Reading a nanobody interface, mutation by mutation

The starting design is a 113-residue nanobody modelled against a helical patch of a SPIN-DOC-like zinc-finger domain-containing protein from Aphidinae. All structures and effects on binding described here are computed predictions, not laboratory measurements.

Target sequence: MNVSKKRKIDSECRVFQHKWINQYFVIENKGKVMCLVCRELISVLKEYNIKWHYESKHKVKYDSLYGQLREIEVNKLQ

Starting nanobody: QVQLQESGGGLVQPGGSLRLSCAASGTTFSDSPVGWYRQAPGKERELVASINEADDTYYAESVEGRFTISRDNVKNTLYLQMNSLKPEDTAMYYCRDFESDSWGQGTQVTVSS

Predicted structure:
């Protein structure tokens, strides 16, 4: 069991993570996060806001895509 | 420590209404996306309704027009008004805070004649 003592908020709030691209169908766009599915900008660069957007608006349709198929769809929507 | 406590569940007839509440401590609901999920026996937990810090809302298609999510920032409490209840709404309902990734223990809603 891995227990981190670093503040979760500090590490997640300030830097776009490349893993979010496939996790949540987003890209970084001029310091902001853009959803690849609906093209909305997510102005708060925090994972929980990006996750909320994906889970609320796109999860039902896109969670069935995984692995290479998910990567292909991400590339198509870029 | 974040604590979420749901209440307001119960047994209700089809077509009836219930209002669920989720009281929070250790977090500020006005600063975080929060939501209601439900899980029926043998099914995966699913998002029912959510609201973010900018008051953008989401509703699952199965409940849109019947359920209304809201929050009271003074009481730090999340609500789910459930109208026109159907037997398929029977489930354990959970409150979630996205910032802390915390869940409540749930409140049971049973819709049966």
């Amino acid at each position: 069991m891995n227990v981190s003592k670093k503040r979760k908020i500090d590490s997640e709030c300030r830097v776009f993570q490349h893993k979010w691209i496939n996790q949540y169908f987003v890209i970084e766009n001029k310091g902001k996060v853009m959803c690849l599915v609906c093209r909305e900008l997510i102005s708060v660069l925090k994972e929980y806001n990006i996750k909320w957007h994906y889970e609320s608006k796109h999860k039902v349709k896109y969670d069935s895509l995984y692995g290479q198929l998910r990567e292909i769809e991400v590339n198509k929507l870029q | 420590q974040v604590q979420l406590q749901e209440s307001g569940g119960g047994l209700v007839q089809p077509g009836g209404s219930l209002r669920l509440s989720c009281a929070a401590s250790g977090t500020t609901f006005s600063d975080s996306p929060v939501g209601w999920y439900r899980q029926a026996p043998g099914k995966e937990r699913e998002l029912v309704a959510s609201i973010n810090e900018a008051d953008d809302t989401y509703y699952a298609e199965s409940v849109e027009g019947r359920f209304t999510i809201s929050r009271d920032n003074v009481k730090n409490t999340l609500y789910l008004q459930m109208n026109s209840l159907k037997p398929e709404d029977t489930a354990m309902y959970y409150c979630r805070d996205f910032e802390s990734d915390s869940w409540g223990q749930g409140t049971q809603v049973t819709v049966s004649s």

Numbering runs sequentially along each chain, without an antibody scheme. The binder's P33 in CDR1, S50 and N52 in CDR2, and F98 in CDR3 surround the target's W52. Binder Y37 and R96 reach target E55, binder L47 and Y58 rest on target S56, and binder E99 lies against target Y48. Each variant is built on, and compared with, the best design so far, called the reference.

Problem: What does S50L, in CDR2, do to the starting design?

Solution: Predicted affinity decreases sharply. The binder's serine lies against target W52 and hydrogen-bonds to it and to target S56, whereas the leucine variant cannot be placed reliably. Leucine is larger and has no hydroxyl, so it probably crowds the site while forfeiting those bonds.

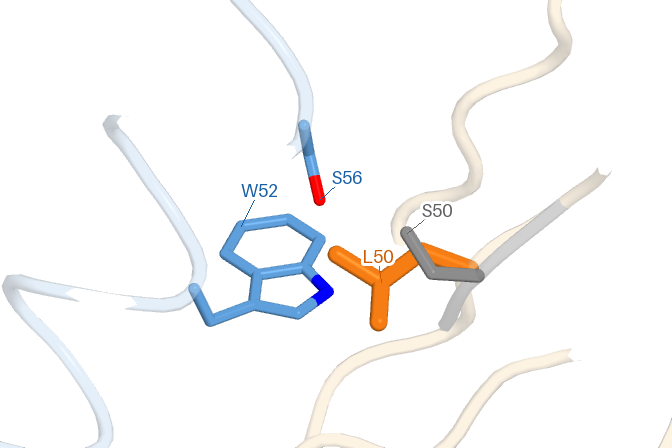
S50L overlaid on the earlier pose, with the old side chain gray, the new one orange and target W52 and S56 blue. Throughout, dashed lines are the polar contacts of just the one model drawn; only those that persist from model to model count as bonds in the text.

Problem: How does Y58R, further along CDR2, fare?

Solution: It ranks lower. The tyrosine rests on target S56, and with arginine the pose becomes uncertain. A long, positively charged side chain may be unwelcome near target K57, though no contact establishes this.

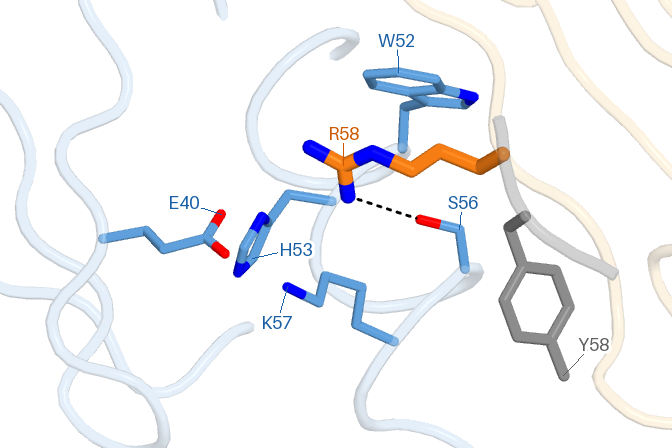
Y58R with target E40, W52, H53, S56 and K57.

Problem: What follows from F98N in CDR3?

Solution: By the model, the variant is far less likely to bind. Phenylalanine lies against target K51 and W52, and no dependable arrangement emerges with asparagine. A small polar amide presumably cannot replace a ring's broad nonpolar surface.

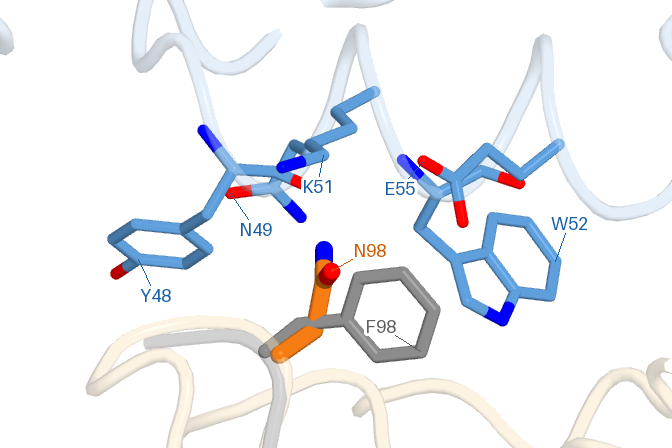
F98N on the earlier pose, near target K51, W52 and E55.

Problem: What happens when P33N, Y58T, R96G and E99L come together?

Solution: The variant ranks much lower. The original residues span the patch: the proline touches target Y48, N49 and W52, the tyrosine meets S56, the arginine pairs with E55, and the glutamate lies on Y48. The model finds no convincing replacement interface, and no single mutation can be blamed.

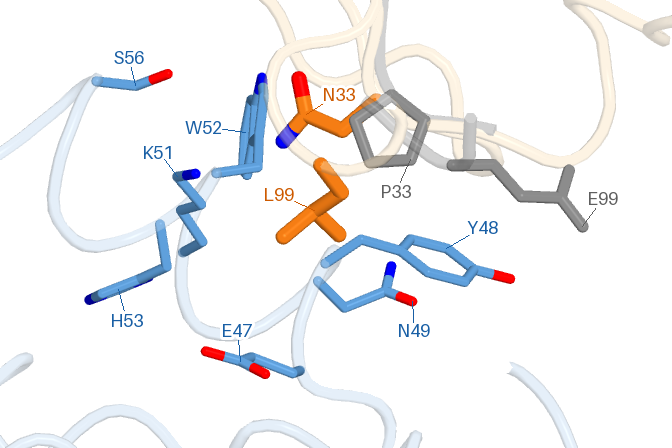
P33N and E99L on the earlier pose, with target residues including Y48, N49 and W52.

Problem: And R96I alone, in CDR3?

Solution: Predicted affinity falls steeply. The arginine forms a salt bridge with target E55, although it also sits near the like charge of target K51. Isoleucine removes both attraction and repulsion, and leaves the pose unresolved, suggesting that the salt bridge is worth more than the repulsion costs.

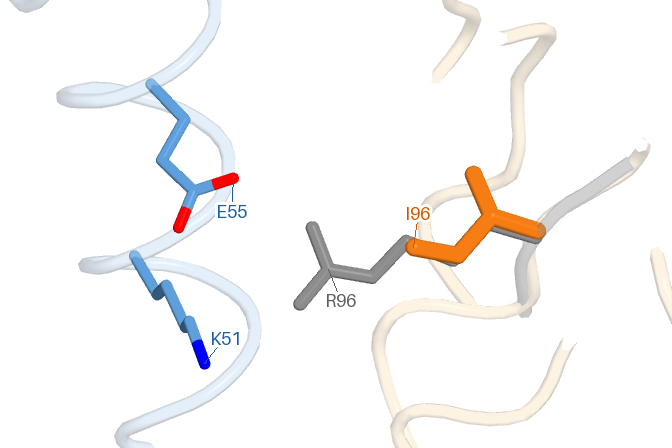
R96I on the earlier pose, beside target K51 and E55.

Problem: What is the effect of S50D?

Solution: This variant ranks far below the reference, with no trustworthy pose. Aspartate can accept hydrogen bonds, but it cannot donate as serine does, and it would press a charge against target W52. Taken with S50L, this suggests that the position needs something small, polar and neutral.

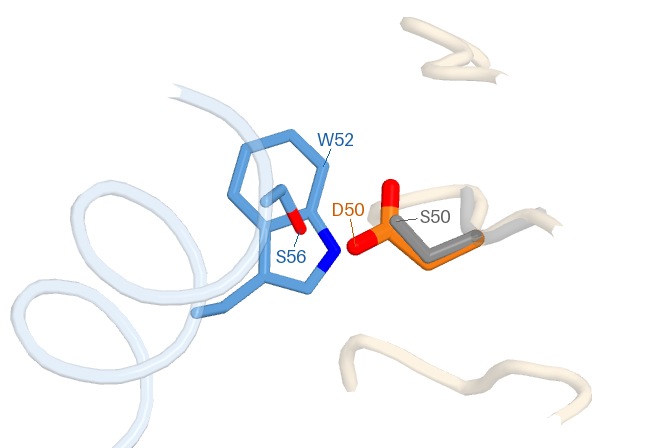
S50D on the earlier pose, with target W52 and S56.

Problem: How do P33T, Y58I, R96K and D101F perform as a set?

Solution: The model makes binding much less likely and settles on no clear geometry. Lysine keeps the charge that pairs with target E55, but has less reach than arginine. The contacts of the proline and tyrosine are disturbed too, while the original D101 only grazes target K51. Their separate effects are unknown.

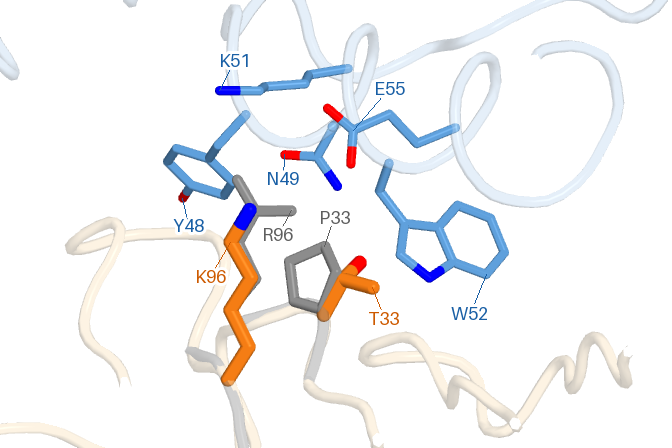
P33T and R96K on the earlier pose, with target Y48, N49, K51, W52 and E55.

Problem: What about D56E, Y58L, R96Q and F98M?

Solution: Predicted affinity decreases greatly, and the complex is poorly defined. Glutamine lacks the charge that draws binder R96 to target E55, and methionine lacks the ring that meets target W52. Either loss could matter, but the accompanying CDR2 mutations prevent a firm attribution.

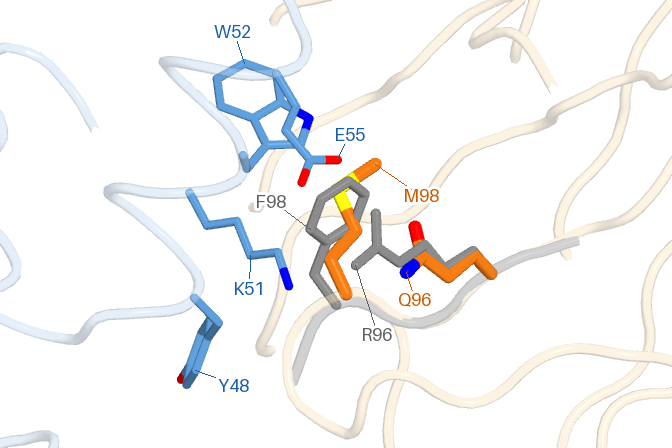
F98M and R96Q on the earlier pose, with target Y48, K51, W52 and E55.

Problem: Where does the combination of P33Y, E53Q, D56V and Y58V land?

Solution: It ranks far lower, without a reliable placement. Binder E53 originally hydrogen-bonds to target N49, which glutamine could also do in principle. Tyrosine may be too bulky for the proline's place against target Y48 and W52, but this variant does not isolate it.

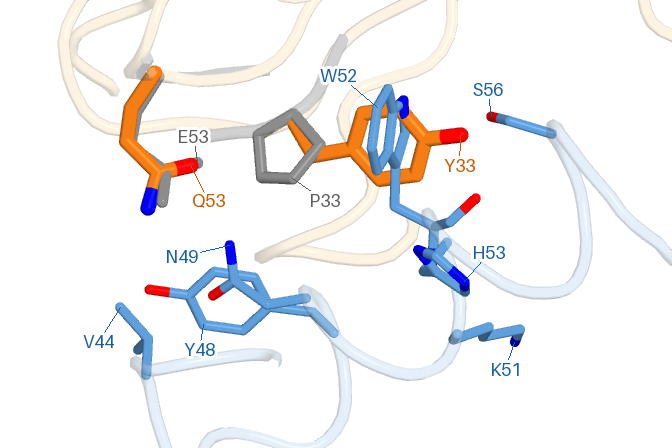
P33Y and E53Q on the earlier pose, with target residues including Y48, N49 and W52.

Problem: What does D56T in CDR2 change?

Solution: Predicted affinity stays about level, and the starting design remains the reference. Threonine sits against target W52, which the aspartate only brushes, and binder Y58 gains a hydrogen bond to the backbone of target S56. Extra contacts do not necessarily bring a net benefit.

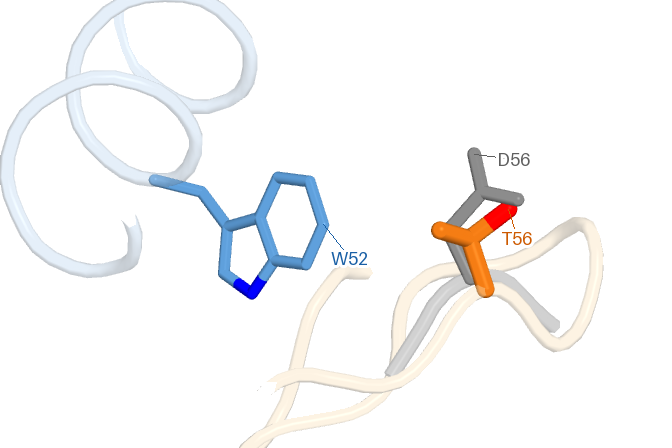
D56T beside target W52.

Problem: How does the design respond to F98W?

Solution: Predicted affinity increases, and this variant becomes the reference. Tryptophan keeps the packing on target W52, gives up that on K51, and adds a hydrogen bond to E55, for which its ring NH offers a donor that phenylalanine lacks.

The surroundings shift as well. Binder D56 now rests on target W52 and forms a salt bridge with K57, albeit near the like-charged E40. Binder Y37 and E53 lose their hydrogen bonds to target E55 and N49, respectively. The gain may reflect this whole rearrangement.

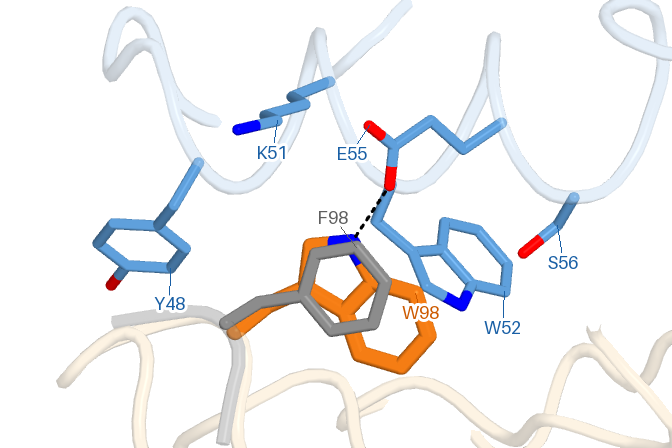
F98W with target Y48, K51, W52, E55 and S56.

Problem: With W98 in place, what does D56M do?

Solution: The variant is much less likely to bind, by the model. Methionine makes only faint contact with target W52 and cannot form the salt bridge to K57. Relief from the repulsion of target E40 apparently does not compensate. The earlier tolerance of threonine belongs to a design without that bridge.

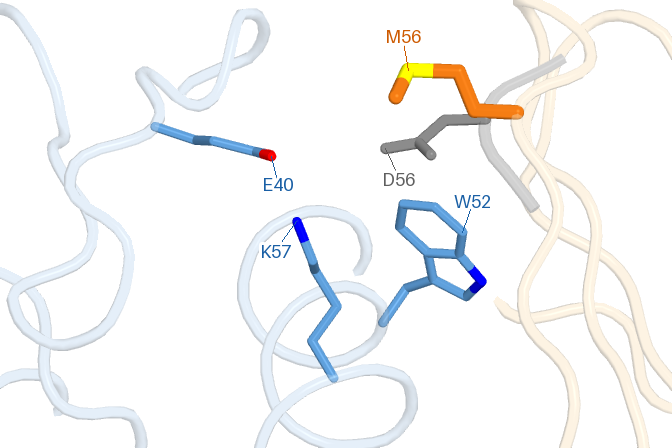
D56M with target E40, W52 and K57.

Problem: What comes of A54E in CDR2?

Solution: It ranks higher and is carried forward. Alanine has no lasting contact with the target, while the longer glutamate just reaches target S43. Binder E53 also regains its hydrogen bond to target N49. A polar side chain plausibly suits this edge, though so light a touch explains the gain only partly.

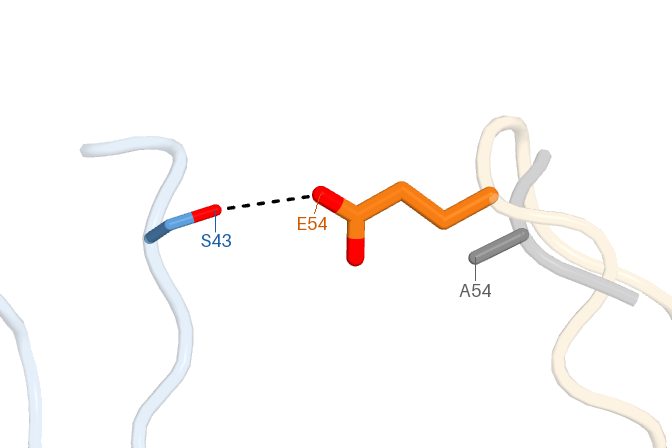
A54E near target S43.

Problem: What about E53P, next door?

Solution: The ranking is essentially unchanged, so the reference keeps E53. Proline loses the hydrogen bond to target N49, and a bond from the backbone of binder D31 to target Y48 disappears too. Both seem dispensable here, unless stiffening the loop offsets their loss.

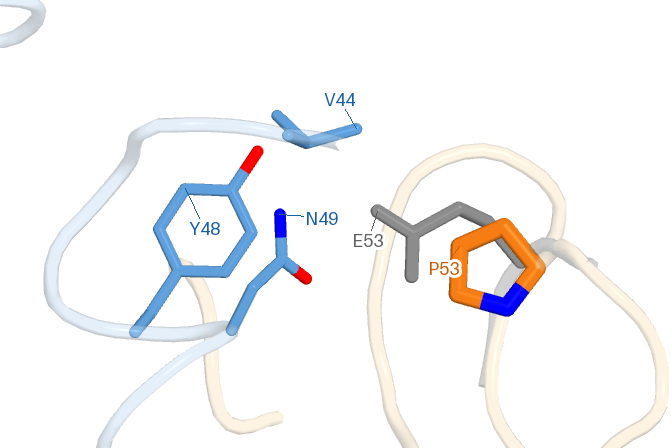
E53P with target V44, Y48 and N49.

Problem: How does T57I in CDR2 compare?

Solution: Predicted affinity holds steady, and the mutation is not kept. Neither threonine nor isoleucine has a persistent contact with the target, which fits the lack of effect.

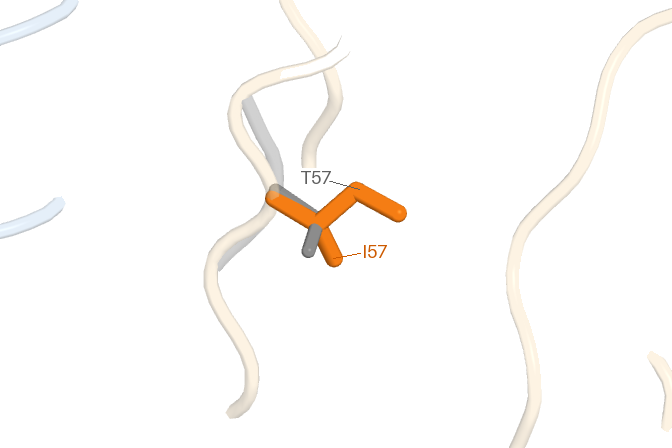
T57I, with no target residue close enough to draw.

Problem: What do F29V, T57I, Y58A and E99R do jointly?

Solution: By the model, this variant is more likely to bind, and all four mutations enter the reference. Binder R99 still lies against target Y48 and adds a salt bridge with E12, despite the nearby positive charge of K46. Binder A58 maintains contact with target S56, so a ring is not essential there. Binder positions 29 and 57 stay out of steady contact, and the D31 backbone bond to target Y48 is lost. The new salt bridge is a plausible contributor, but E99R is never tested alone.

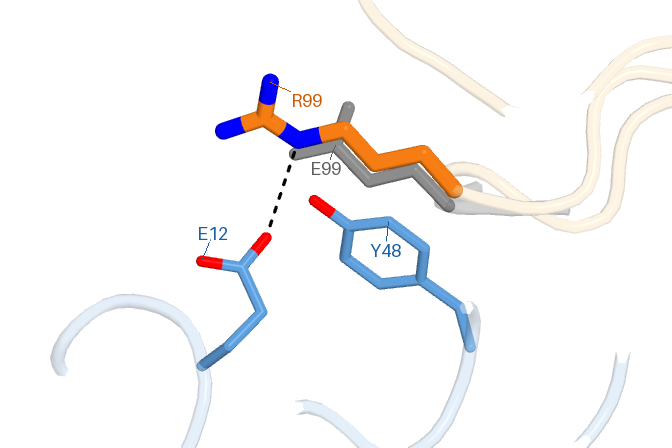
E99R with target E12 and Y48.

Problem: What is the result of P33H in CDR1?

Solution: Predicted affinity drops heavily. Proline nestles against target Y48 and W52, while histidine yields no credible docking. Its larger polar ring may not fit between those aromatics, and losing proline's rigidity may also alter the loop.

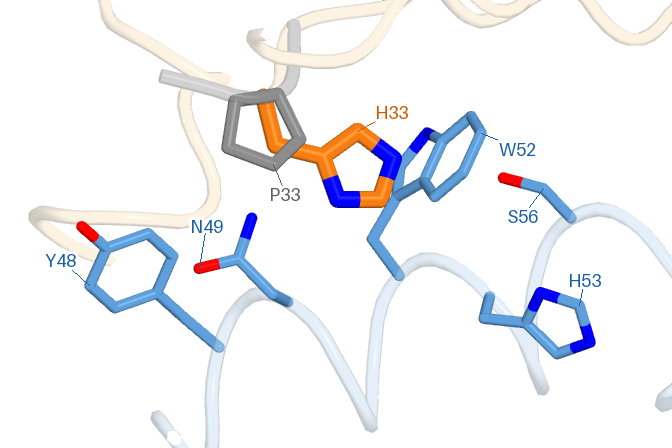
P33H on the earlier pose, with target residues including Y48 and W52.

Problem: How does D31Y, also in CDR1, fare?

Solution: It ranks lower than the reference. Aspartate only skims target Y48, and tyrosine establishes no stable contact in its place. So small a change in contacts does not explain the decline.

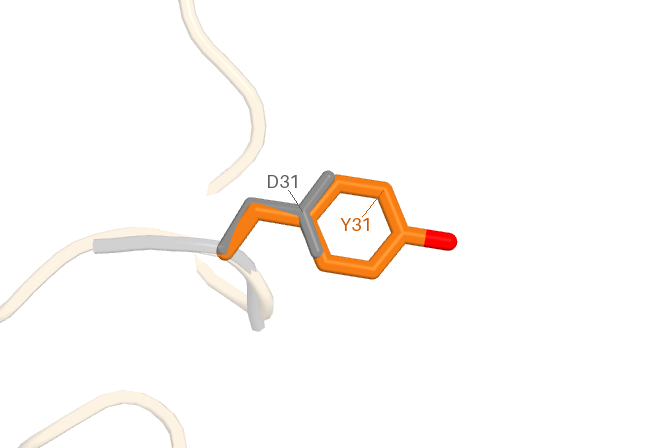
D31Y, with no target residue near enough to show.

The best design overall carries F29V, A54E, T57I, Y58A, F98W and E99R. It ranks far above the start and has a confidently predicted interface, in which binder E54 hydrogen-bonds to target S43.

Final nanobody: QVQLQESGGGLVQPGGSLRLSCAASGTTVSDSPVGWYRQAPGKERELVASINEEDDIAYAESVEGRFTISRDNVKNTLYLQMNSLKPEDTAMYYCRDWRSDSWGQGTQVTVSS

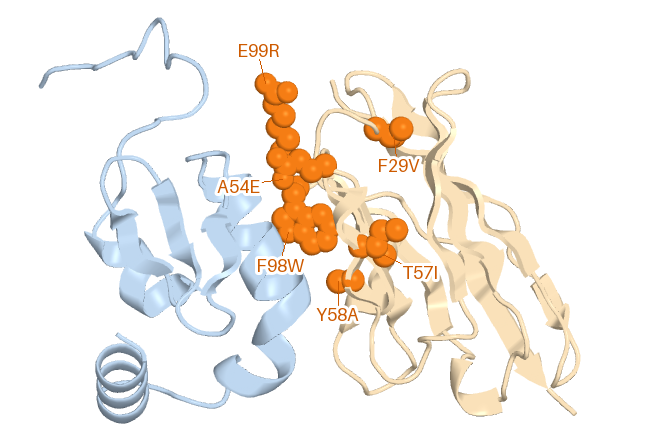
The whole final complex, with the target pale blue, the binder pale orange and side chains that differ from the start as orange spheres.

The predictions favor a binder that encloses target W52 and pairs with the charges around it. At the core, they favor a compact proline at binder position 33, a small neutral hydroxyl at 50, and an aromatic at 98, preferably tryptophan, which also bonds to target E55. Binder N52 and L47 add packing, though neither is varied. Around this core, the preferred design has R96 facing target E55, D56 facing K57, R99 facing E12 and E54 reaching S43, with the value of R99 inferred only from a combination.

Binder positions 53 and 57 appear more forgiving, and 58 can be as small as alanine in the final setting. The predictions argue against bulk or charge at 50, histidine at 33, a small polar residue at 98, arginine at 58 and tyrosine at 31. They also disfavor trading the salt bridges at 96 or 56 for nonpolar side chains, even when that removes a nearby repulsion.